# Nanobody Recognition of a Yippee-like Protein: A Worked Example

The most distinctive residue of this site is an isoleucine, a greasy side chain sitting in a loop of the target, Protein yippee-like, a member of a conserved eukaryotic family. The binder is a nanobody, which meets the target mainly through its three variable loops, CDR1 to CDR3. None of the structures or effects below has been measured; all are computed predictions.

Target sequence: MEDLVGPRLYSCFNCRNHVSLHDDIISKAFQGRNGRAFLFSHAMNISVGPKEDRHLITGLHTVADIYCGDCREVLGWKYVRAYEASQKYKEGKFIFEKAKIVKENW

Starting binder sequence: QVQLVESGGGLVQAGGSLRLSCAASGSTSSIYAMGWYRQAPGKERELVAAIYIGSGTAYYADSVKGRFTISRDNAKNTVYLQMNSLKPEDTAVYYCAAGTNELEYSYWGQGTQVTVSS

A model of the two together, with the target as the first chain:
């Protein structure tokens, strides 16, 4: 099935560059500044911006914005480090804001 | 526009308990999460506990895990912090906070003093 149809993709809303897979969603229960956001285990065709330490709603994290590799739109953020033990599951994972991605090959 | 009113602070002996309340009013349907921060004199403000309003999932700082419990009453737009086995190190001003997204708390209460005597 997958080889004939290909995986269900998310693409950059602006230029349709492929950035993530539906099957890599860890959680749909996040909220970004522009509405709902999805936590993904992997990202592709993106660049990671400067790291910043920020006090998020769940405590101190090191985060970085993530940009589309082609058009450089900001698509979400990466959790680089979580300082609270309960938040460690986020480390190395990517948030894409739903408004910044579109479904492709569904 | 969200307003937050804390209550329940005070003076307590070490080993004792207190329950803090934070009532939210105004545009409360926009609230994504609420939490408690504390600040001791000369120290940075630090997270104590947070709760997602939709799922009810709670998160705790390591220093309070097992002693403090955050809970919610969505019908009253109120969150609670049950603080048990209090230590002098828990002495601080406790602030309620609310946010509309994962990245930041946009609304803060005025704070309530908690003092734990040895």
């Amino acid at each position: 099935m997958e080889d004939l149809v290909g995986p269900r993709l998310y693409s950059c809303f602006n230029c349709r560059n492929h950035v993530s897979l539906h099957d890599d969603i860890i959680s749909k229960a996040f909220q970004g500044r522009n509405g709902r956001a999805f936590l993904f285990s992997h990202a592709m065709n993106i660049s990671v911006g400067p790291k910043e330490d920020r006090h998020l709603i769940t405590g101190l994290h090191t985060v970085a914005d993530i940009y589309c590799g082609d058009c450089r739109e900001v698509l979400g953020w990466k959790y680089v480090r979580a300082y609270e033990a309960s938040q460690k599951y986020k480390e190395g994972k990517f948030i894409f804001e739903k408004a910044k991605i579109v479904k492709e090959n569904w | 526009q969200v307003q937050l009113v804390e209550s329940g602070g005070g003076l307590v002996q070490a080993g004792g308990s207190l329950r803090l309340s934070c009532a939210a009013s105004g545009s409360t349907s926009s609230i994504y999460a609420m939490g408690w921060y504390r600040q001791a004199p000369g120290k940075e403000r630090e997270l104590v506990a947070a709760i997602y309003i939709g799922s009810g999932t709670a998160y705790y700082a390591d220093s309070v895990k097992g002693r403090f419990t955050i809970s919610r009453d969505n019908a009253k737009n109120t969150v609670y912090l049950q603080m048990n086995s209090l230590k002098p190190e828990d002495t601080a001003v406790y602030y309620c906070a609310a946010g509309t997204n994962e990245l930041e708390y946009s609304y803060w209460g005025q704070g309530t003093q908690v003092t734990v005597s040895s």

Both chains are numbered sequentially from their first residue. The isoleucine is target I57, with L56, T58 and G59 beside it. In the starting model, binder Y32, Y52, E102 and Y105 all touch it. Nearby, binder L103 lies against target R33 and W77, while binder E102 and E104 form salt bridges with target K90 and R54. Each mutant below is compared with the parent sequence, meaning the best design so far.

1. The first mutant carries one change, G99A, in CDR3. Binding of the target by this binder after G99A is predicted to improve. G99 has no steady contact with the target, whereas A99 rests against target I57. The likely reason is that a small nonpolar methyl group suits a greasy neighbor. The change is kept, and the parent sequence now has A99.

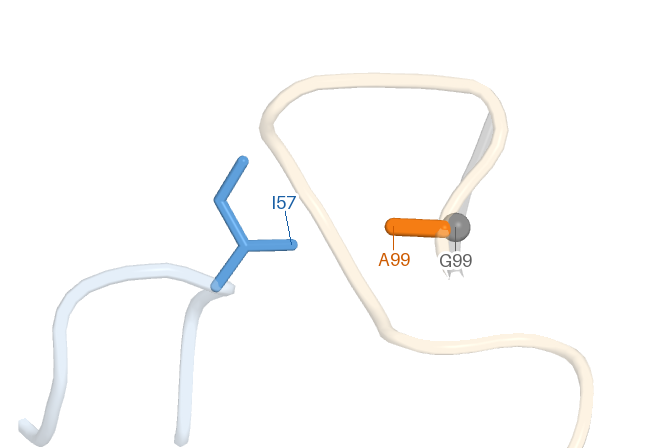
G99A in close-up, with the old side chain gray, the new one orange and target I57 blue. The close-ups each come from a single predicted structure, whose polar contacts are dashed; only those that persist from model to model count as bonds in the text.

2. The second mutant combines Y32S in CDR1 with Y59H in CDR2. Together they are likely, relative to the parent sequence, to be strongly detrimental to binding the target. Y32 hydrogen-bonds to the backbone of target A29 and Q31 and covers F30, Q31 and I57; S32 keeps only Q31. H59 still touches T58 and gains a hydrogen bond to Q87. Serine is probably too small to replace the tyrosine's contacts, though the pair does not separate the two effects. The parent sequence stands.

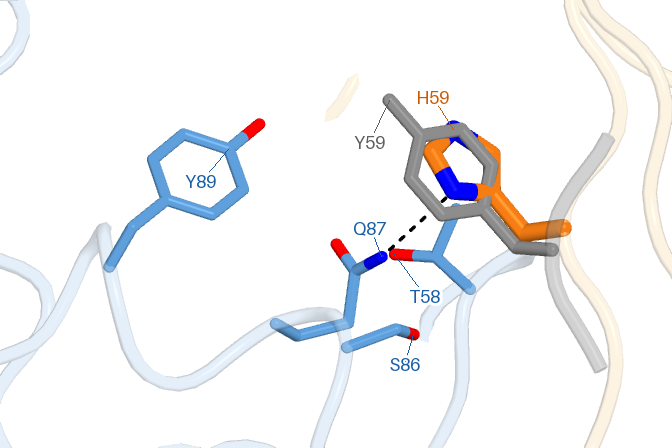
Y59H, shown with target T58, S86, Q87 and Y89.

3. The third mutant has a single change, Y52I, in CDR2. Within the binder, this change is predicted to decrease its affinity for the target. Y52 lies against target I57 and T58, but I52 only grazes I57. Elsewhere, binder Y32 loses its hydrogen bond to the backbone of Q31, and binder E104 loses a salt bridge with R33. Isoleucine, smaller than tyrosine, probably covers less of the loop. The change is not kept.

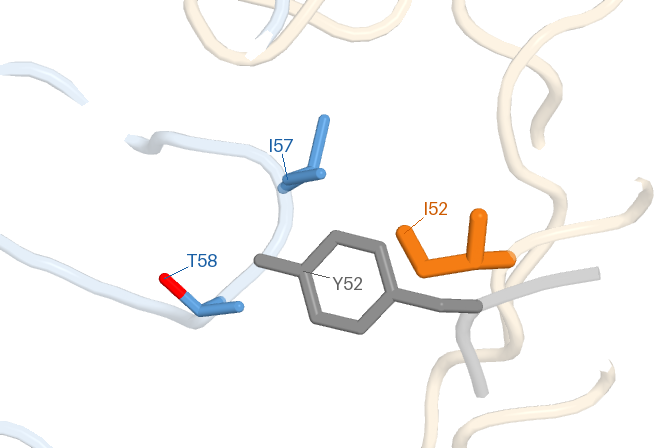
Y52I, shown with target I57 and T58.

4. The fourth mutant repeats Y52I and adds L103N in CDR3. The predicted consequence for complex formation with the target is a large loss. L103 sits against target R33 and W77 in the parent sequence; the model gives no dependable placement for the mutant, so its new contacts cannot be read. Because Y52I alone costs less, L103N probably adds harm of its own, as expected when a polar side chain replaces a greasy one beside W77. The parent sequence is unchanged.

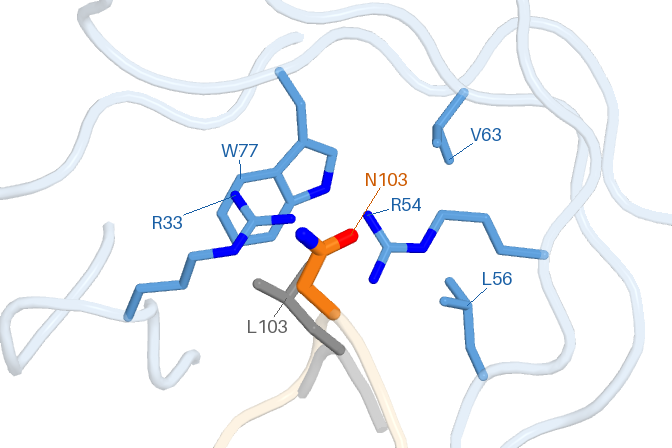
L103N, shown with target R33, R54, L56, V63 and W77.

5. The fifth mutant pairs Y59R in CDR2 with L103I in CDR3. The pair is predicted to be strongly unfavorable for binding. Y59 touches target T58 and Q87, and L103 touches R33 and W77, but the mutant's own placement is too uncertain to show what replaces these contacts. Arginine brings a positive charge in place of an aromatic ring, which may contribute; the share of each change is unknown. Neither is carried forward.

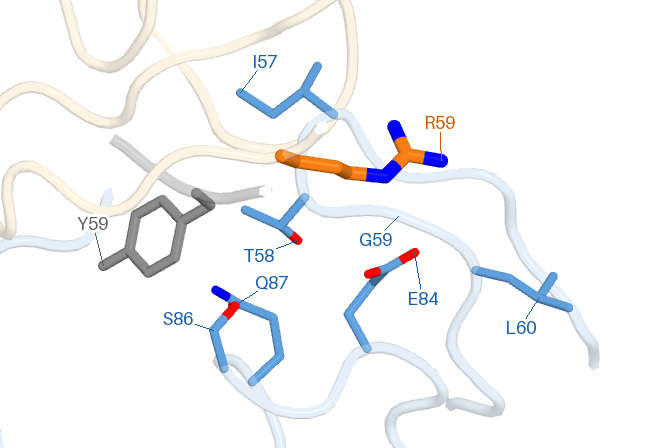
Y59R, shown with target I57, T58, G59, L60, E84, S86 and Q87.

6. The sixth mutant joins Y32R in CDR1 to E102N in CDR3. Binding of the target by this binder after the two changes is predicted to deteriorate greatly. Y32 covers the A29 to Q31 stretch, while E102 reaches target F30, I57 and W77, pairs with K90, and shares backbone hydrogen bonds with Q31 and I57. No reliable pose shows what survives. Asparagine has no charge with which to pair with K90, a plausible part of the loss. The parent sequence remains.

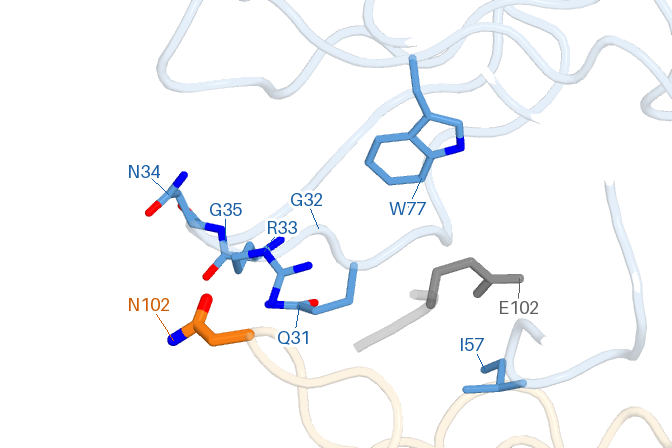
E102N laid onto the earlier design's pose, with target Q31, G32, R33, N34, G35, I57 and W77.

7. The seventh mutant changes two CDR3 neighbors, E104W and Y105V. Together they are likely, relative to the parent sequence, to be neutral for binding the target. E104 makes a salt bridge with target R33; W104 lies against the same arginine without one. Y105 hydrogen-bonds to the backbone of I57, whereas V105 forms a backbone pairing with H55 and touches L56 and I57. The new nonpolar contacts may offset the lost polar ones. The parent sequence is retained.

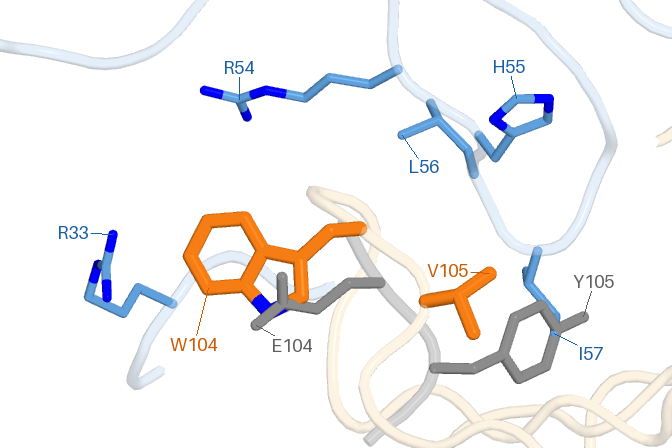
Y105V and E104W, shown with target R33, R54, H55, L56 and I57.

8. The eighth mutant places Y52D in CDR2 alongside L103I in CDR3. Within the binder, these changes are predicted to decrease its affinity for the target sharply. I103 keeps target R33 and W77 and adds V63, but D52 has no steady contact where Y52 held I57 and T58. A charged aspartate is a poor match for greasy I57, which may explain part of the drop, though L103I is not cleared of blame. The changes are dropped.

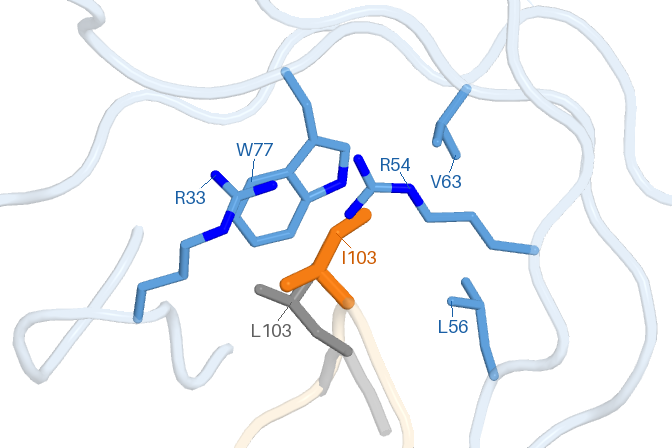
L103I, shown with target R33, R54, L56, V63 and W77.

9. The ninth mutant combines Y59N in CDR2 with E104D in CDR3. The predicted consequence for complex formation with the target is no clear difference. N59 gives up Q87 but hydrogen-bonds to the backbone of target T58, and D104 forms salt bridges with both R33 and R54. Aspartate keeps the negative charge that suits these arginines, which may help balance contacts lost from binder E102 to I57. The parent sequence stays in place.

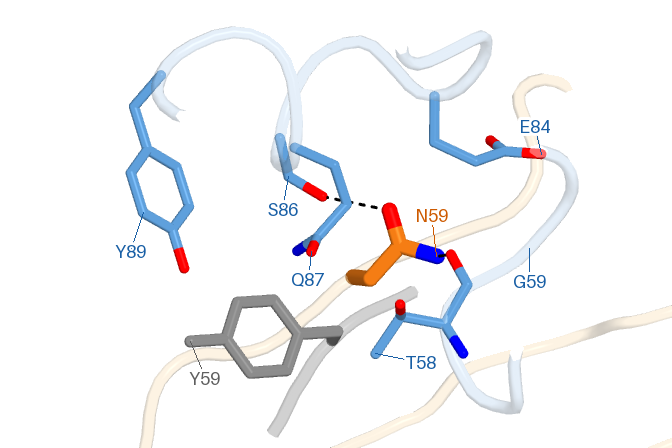
Y59N, shown with target T58, G59, E84, S86, Q87 and Y89.

10. The tenth mutant brings back Y52I in CDR2, now with S106P in CDR3. The pair is predicted to be favorable for binding. The binder shifts on the target: I52 merely brushes A29, while P106, replacing a serine with no steady contact, rests against I57. Binder Y37 gains hydrogen bonds to the backbone of I57 and G59. Since Y52I alone is predicted to be harmful, S106P probably compensates, perhaps through its nonpolar ring. Both changes join A99 in the parent sequence.

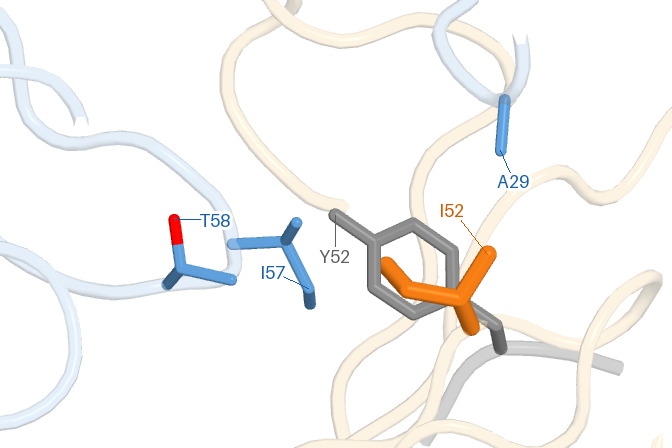
Y52I, shown with target A29, I57 and T58.

11. The eleventh mutant alters CDR3 twice, with A99P and N101D. Binding of the target by this binder after these changes is predicted to deteriorate greatly. A99 touches target I57, and N101 touches Q31 and G32; the mutant yields no trustworthy pose, so the fate of these contacts is unknown. Proline restricts the backbone, which may disturb the loop, but the two changes are not separated. The parent sequence is unaltered.

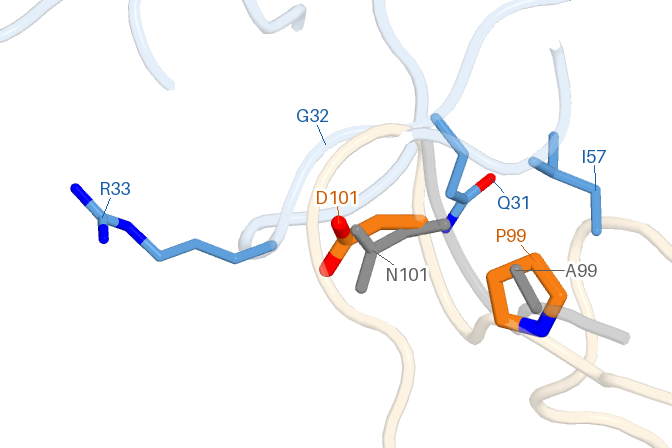
N101D and A99P, shown with target Q31, G32, R33 and I57.

12. The twelfth mutant unites Y32W in CDR1 with Y105S in CDR3. Together they are likely, relative to the parent sequence, to be strongly detrimental to binding the target. W32 leaves target F30 but holds Q31 and reaches I57. Y105 lies against H55, where S105 makes only slight contact, consistent with its smaller size. Several nearby contacts are gained, so the contacts do not fully explain so large a drop. Neither change is adopted.

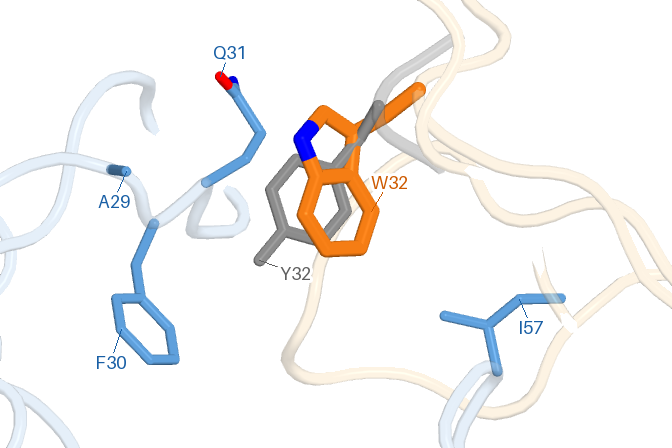
Y32W, shown with target A29, F30, Q31 and I57.

13. The thirteenth mutant carries A97E and L103F, both in CDR3. Within the binder, these changes are predicted to decrease its affinity for the target sharply. F103 touches more of the target than L103 does, adding R33, R54 and L56 to V63 and W77. E97, like A97, only skims I57, and P106 loses that residue. A charge near greasy I57 may be unwelcome, but the contacts alone do not account for the result. The parent sequence holds.

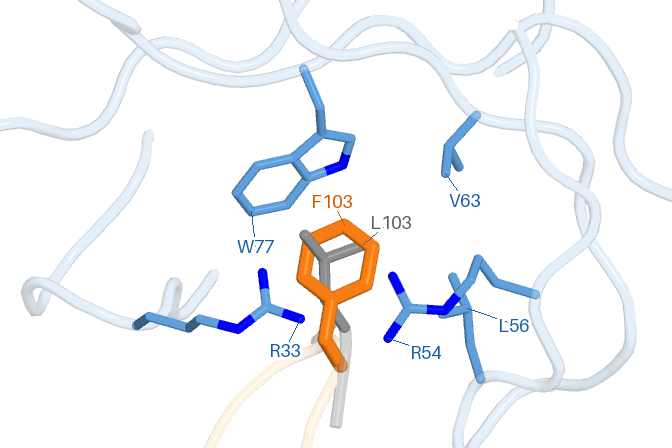
L103F, shown with target R33, R54, L56, V63 and W77.

14. The fourteenth mutant makes two CDR3 changes, E102D and E104Q. The predicted consequence for complex formation with the target is a gain. D102 keeps target F30, W77 and the backbone pairing with Q31, but gives up Y79 and the salt bridge with K90. Q104 has only a marginal contact with L56, as E104 had with H55. The listed contacts do not explain the improvement, and the credit cannot be divided. Both changes enter the parent sequence.

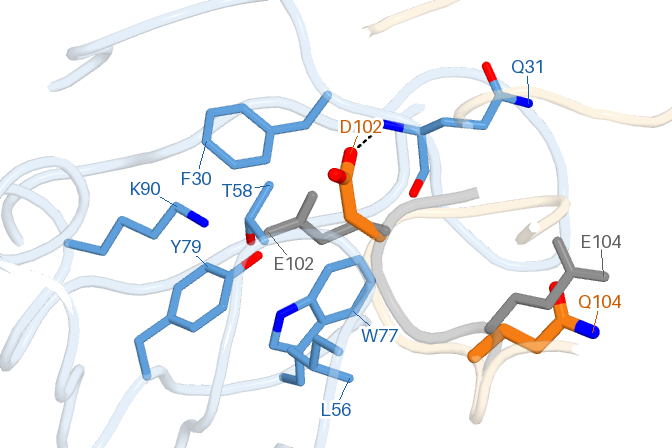
E102D and E104Q, shown with target F30, Q31, L56, T58, W77, Y79 and K90.

15. The fifteenth mutant sets A33E in CDR1 beside L103I in CDR3. The pair is predicted to be strongly unfavorable for binding. A33 rests against target I57; L103 touches V63 and W77, and its backbone hydrogen-bonds to R54. The mutant's pose is too uncertain to compare. A larger, charged glutamate is a poor replacement for alanine beside I57, a likely but unisolated cause. The parent sequence persists.

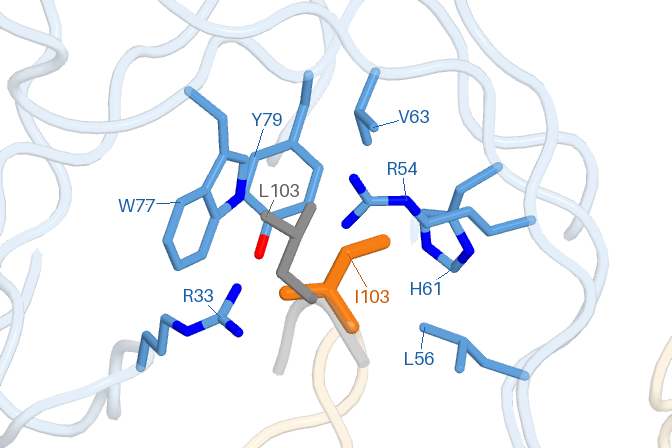
L103I, shown with target R33, R54, L56, H61, V63, W77 and Y79.

16. The sixteenth mutant combines A33S in CDR1 with D102Y in CDR3. Binding of the target by this binder after both changes is predicted to deteriorate greatly. A33 touches target I57, while D102 touches F30 and W77 and hydrogen-bonds to the backbone of Q31. No dependable pose shows the replacements at work. Tyrosine is bulkier and lacks the carboxylate, so it may not fit aspartate's role. These changes are rejected.

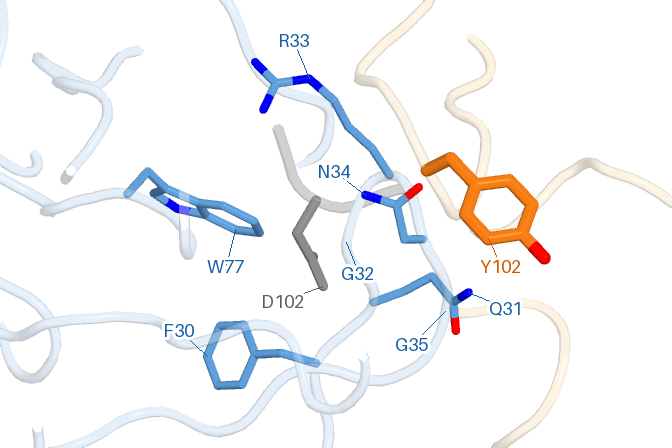
D102Y laid onto the earlier design's pose, with target F30, Q31, G32, R33, N34, G35 and W77.

The best design overall is therefore the fourteenth mutant, which carries Y52I, G99A, E102D, E104Q and S106P. It is predicted to bind much better than the starting binder.

Final binder sequence: QVQLVESGGGLVQAGGSLRLSCAASGSTSSIYAMGWYRQAPGKERELVAAIIIGSGTAYYADSVKGRFTISRDNAKNTVYLQMNSLKPEDTAVYYCAAATNDLQYPYWGQGTQVTVSS

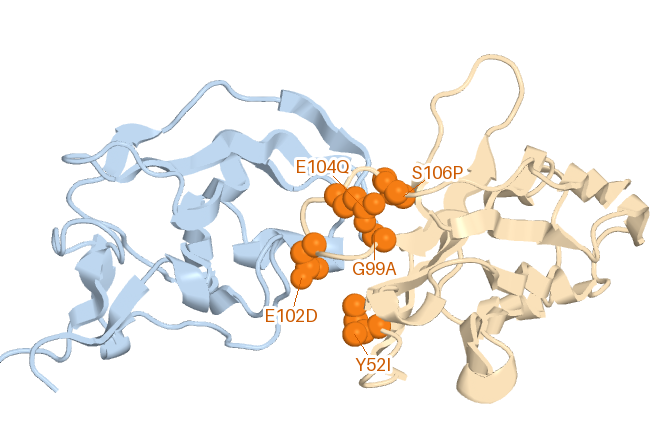
The whole final complex, with the target pale blue, the binder pale orange and the side chains that differ from the start as orange spheres.

What does this target want from a binder? Around target I57, the predictions favor small nonpolar side chains: A33, A50 and A99 all touch it in the final model. G99A is the only gain isolated to one change. Proline at 99, and glutamate at 33 or 97, appear only in mutants with large predicted losses, always beside a second change.

Next to target V63 and W77, leucine at 103 is the safest choice. Asparagine, isoleucine and phenylalanine there all accompany large losses, although none is tested alone. At 102, an acid beside Q31, F30 and W77 is favored, with aspartate present in the best design; asparagine and tyrosine occur only in losing pairs. Tyrosine at 32 is likewise best kept, since serine, arginine and tryptophan each coincide with a steep drop.

Other positions are more forgiving. Position 104 accepts tryptophan or aspartate without clear change and glutamine within a gain, so a salt bridge to the target's arginines seems dispensable. Position 59 tolerates asparagine, but histidine and arginine appear in losing pairs. Position 105 allows valine beside W104, while serine is doubtful. Isoleucine at 52 is unfavorable alone yet acceptable with P106, a reminder that a change should be judged in the sequence that carries it.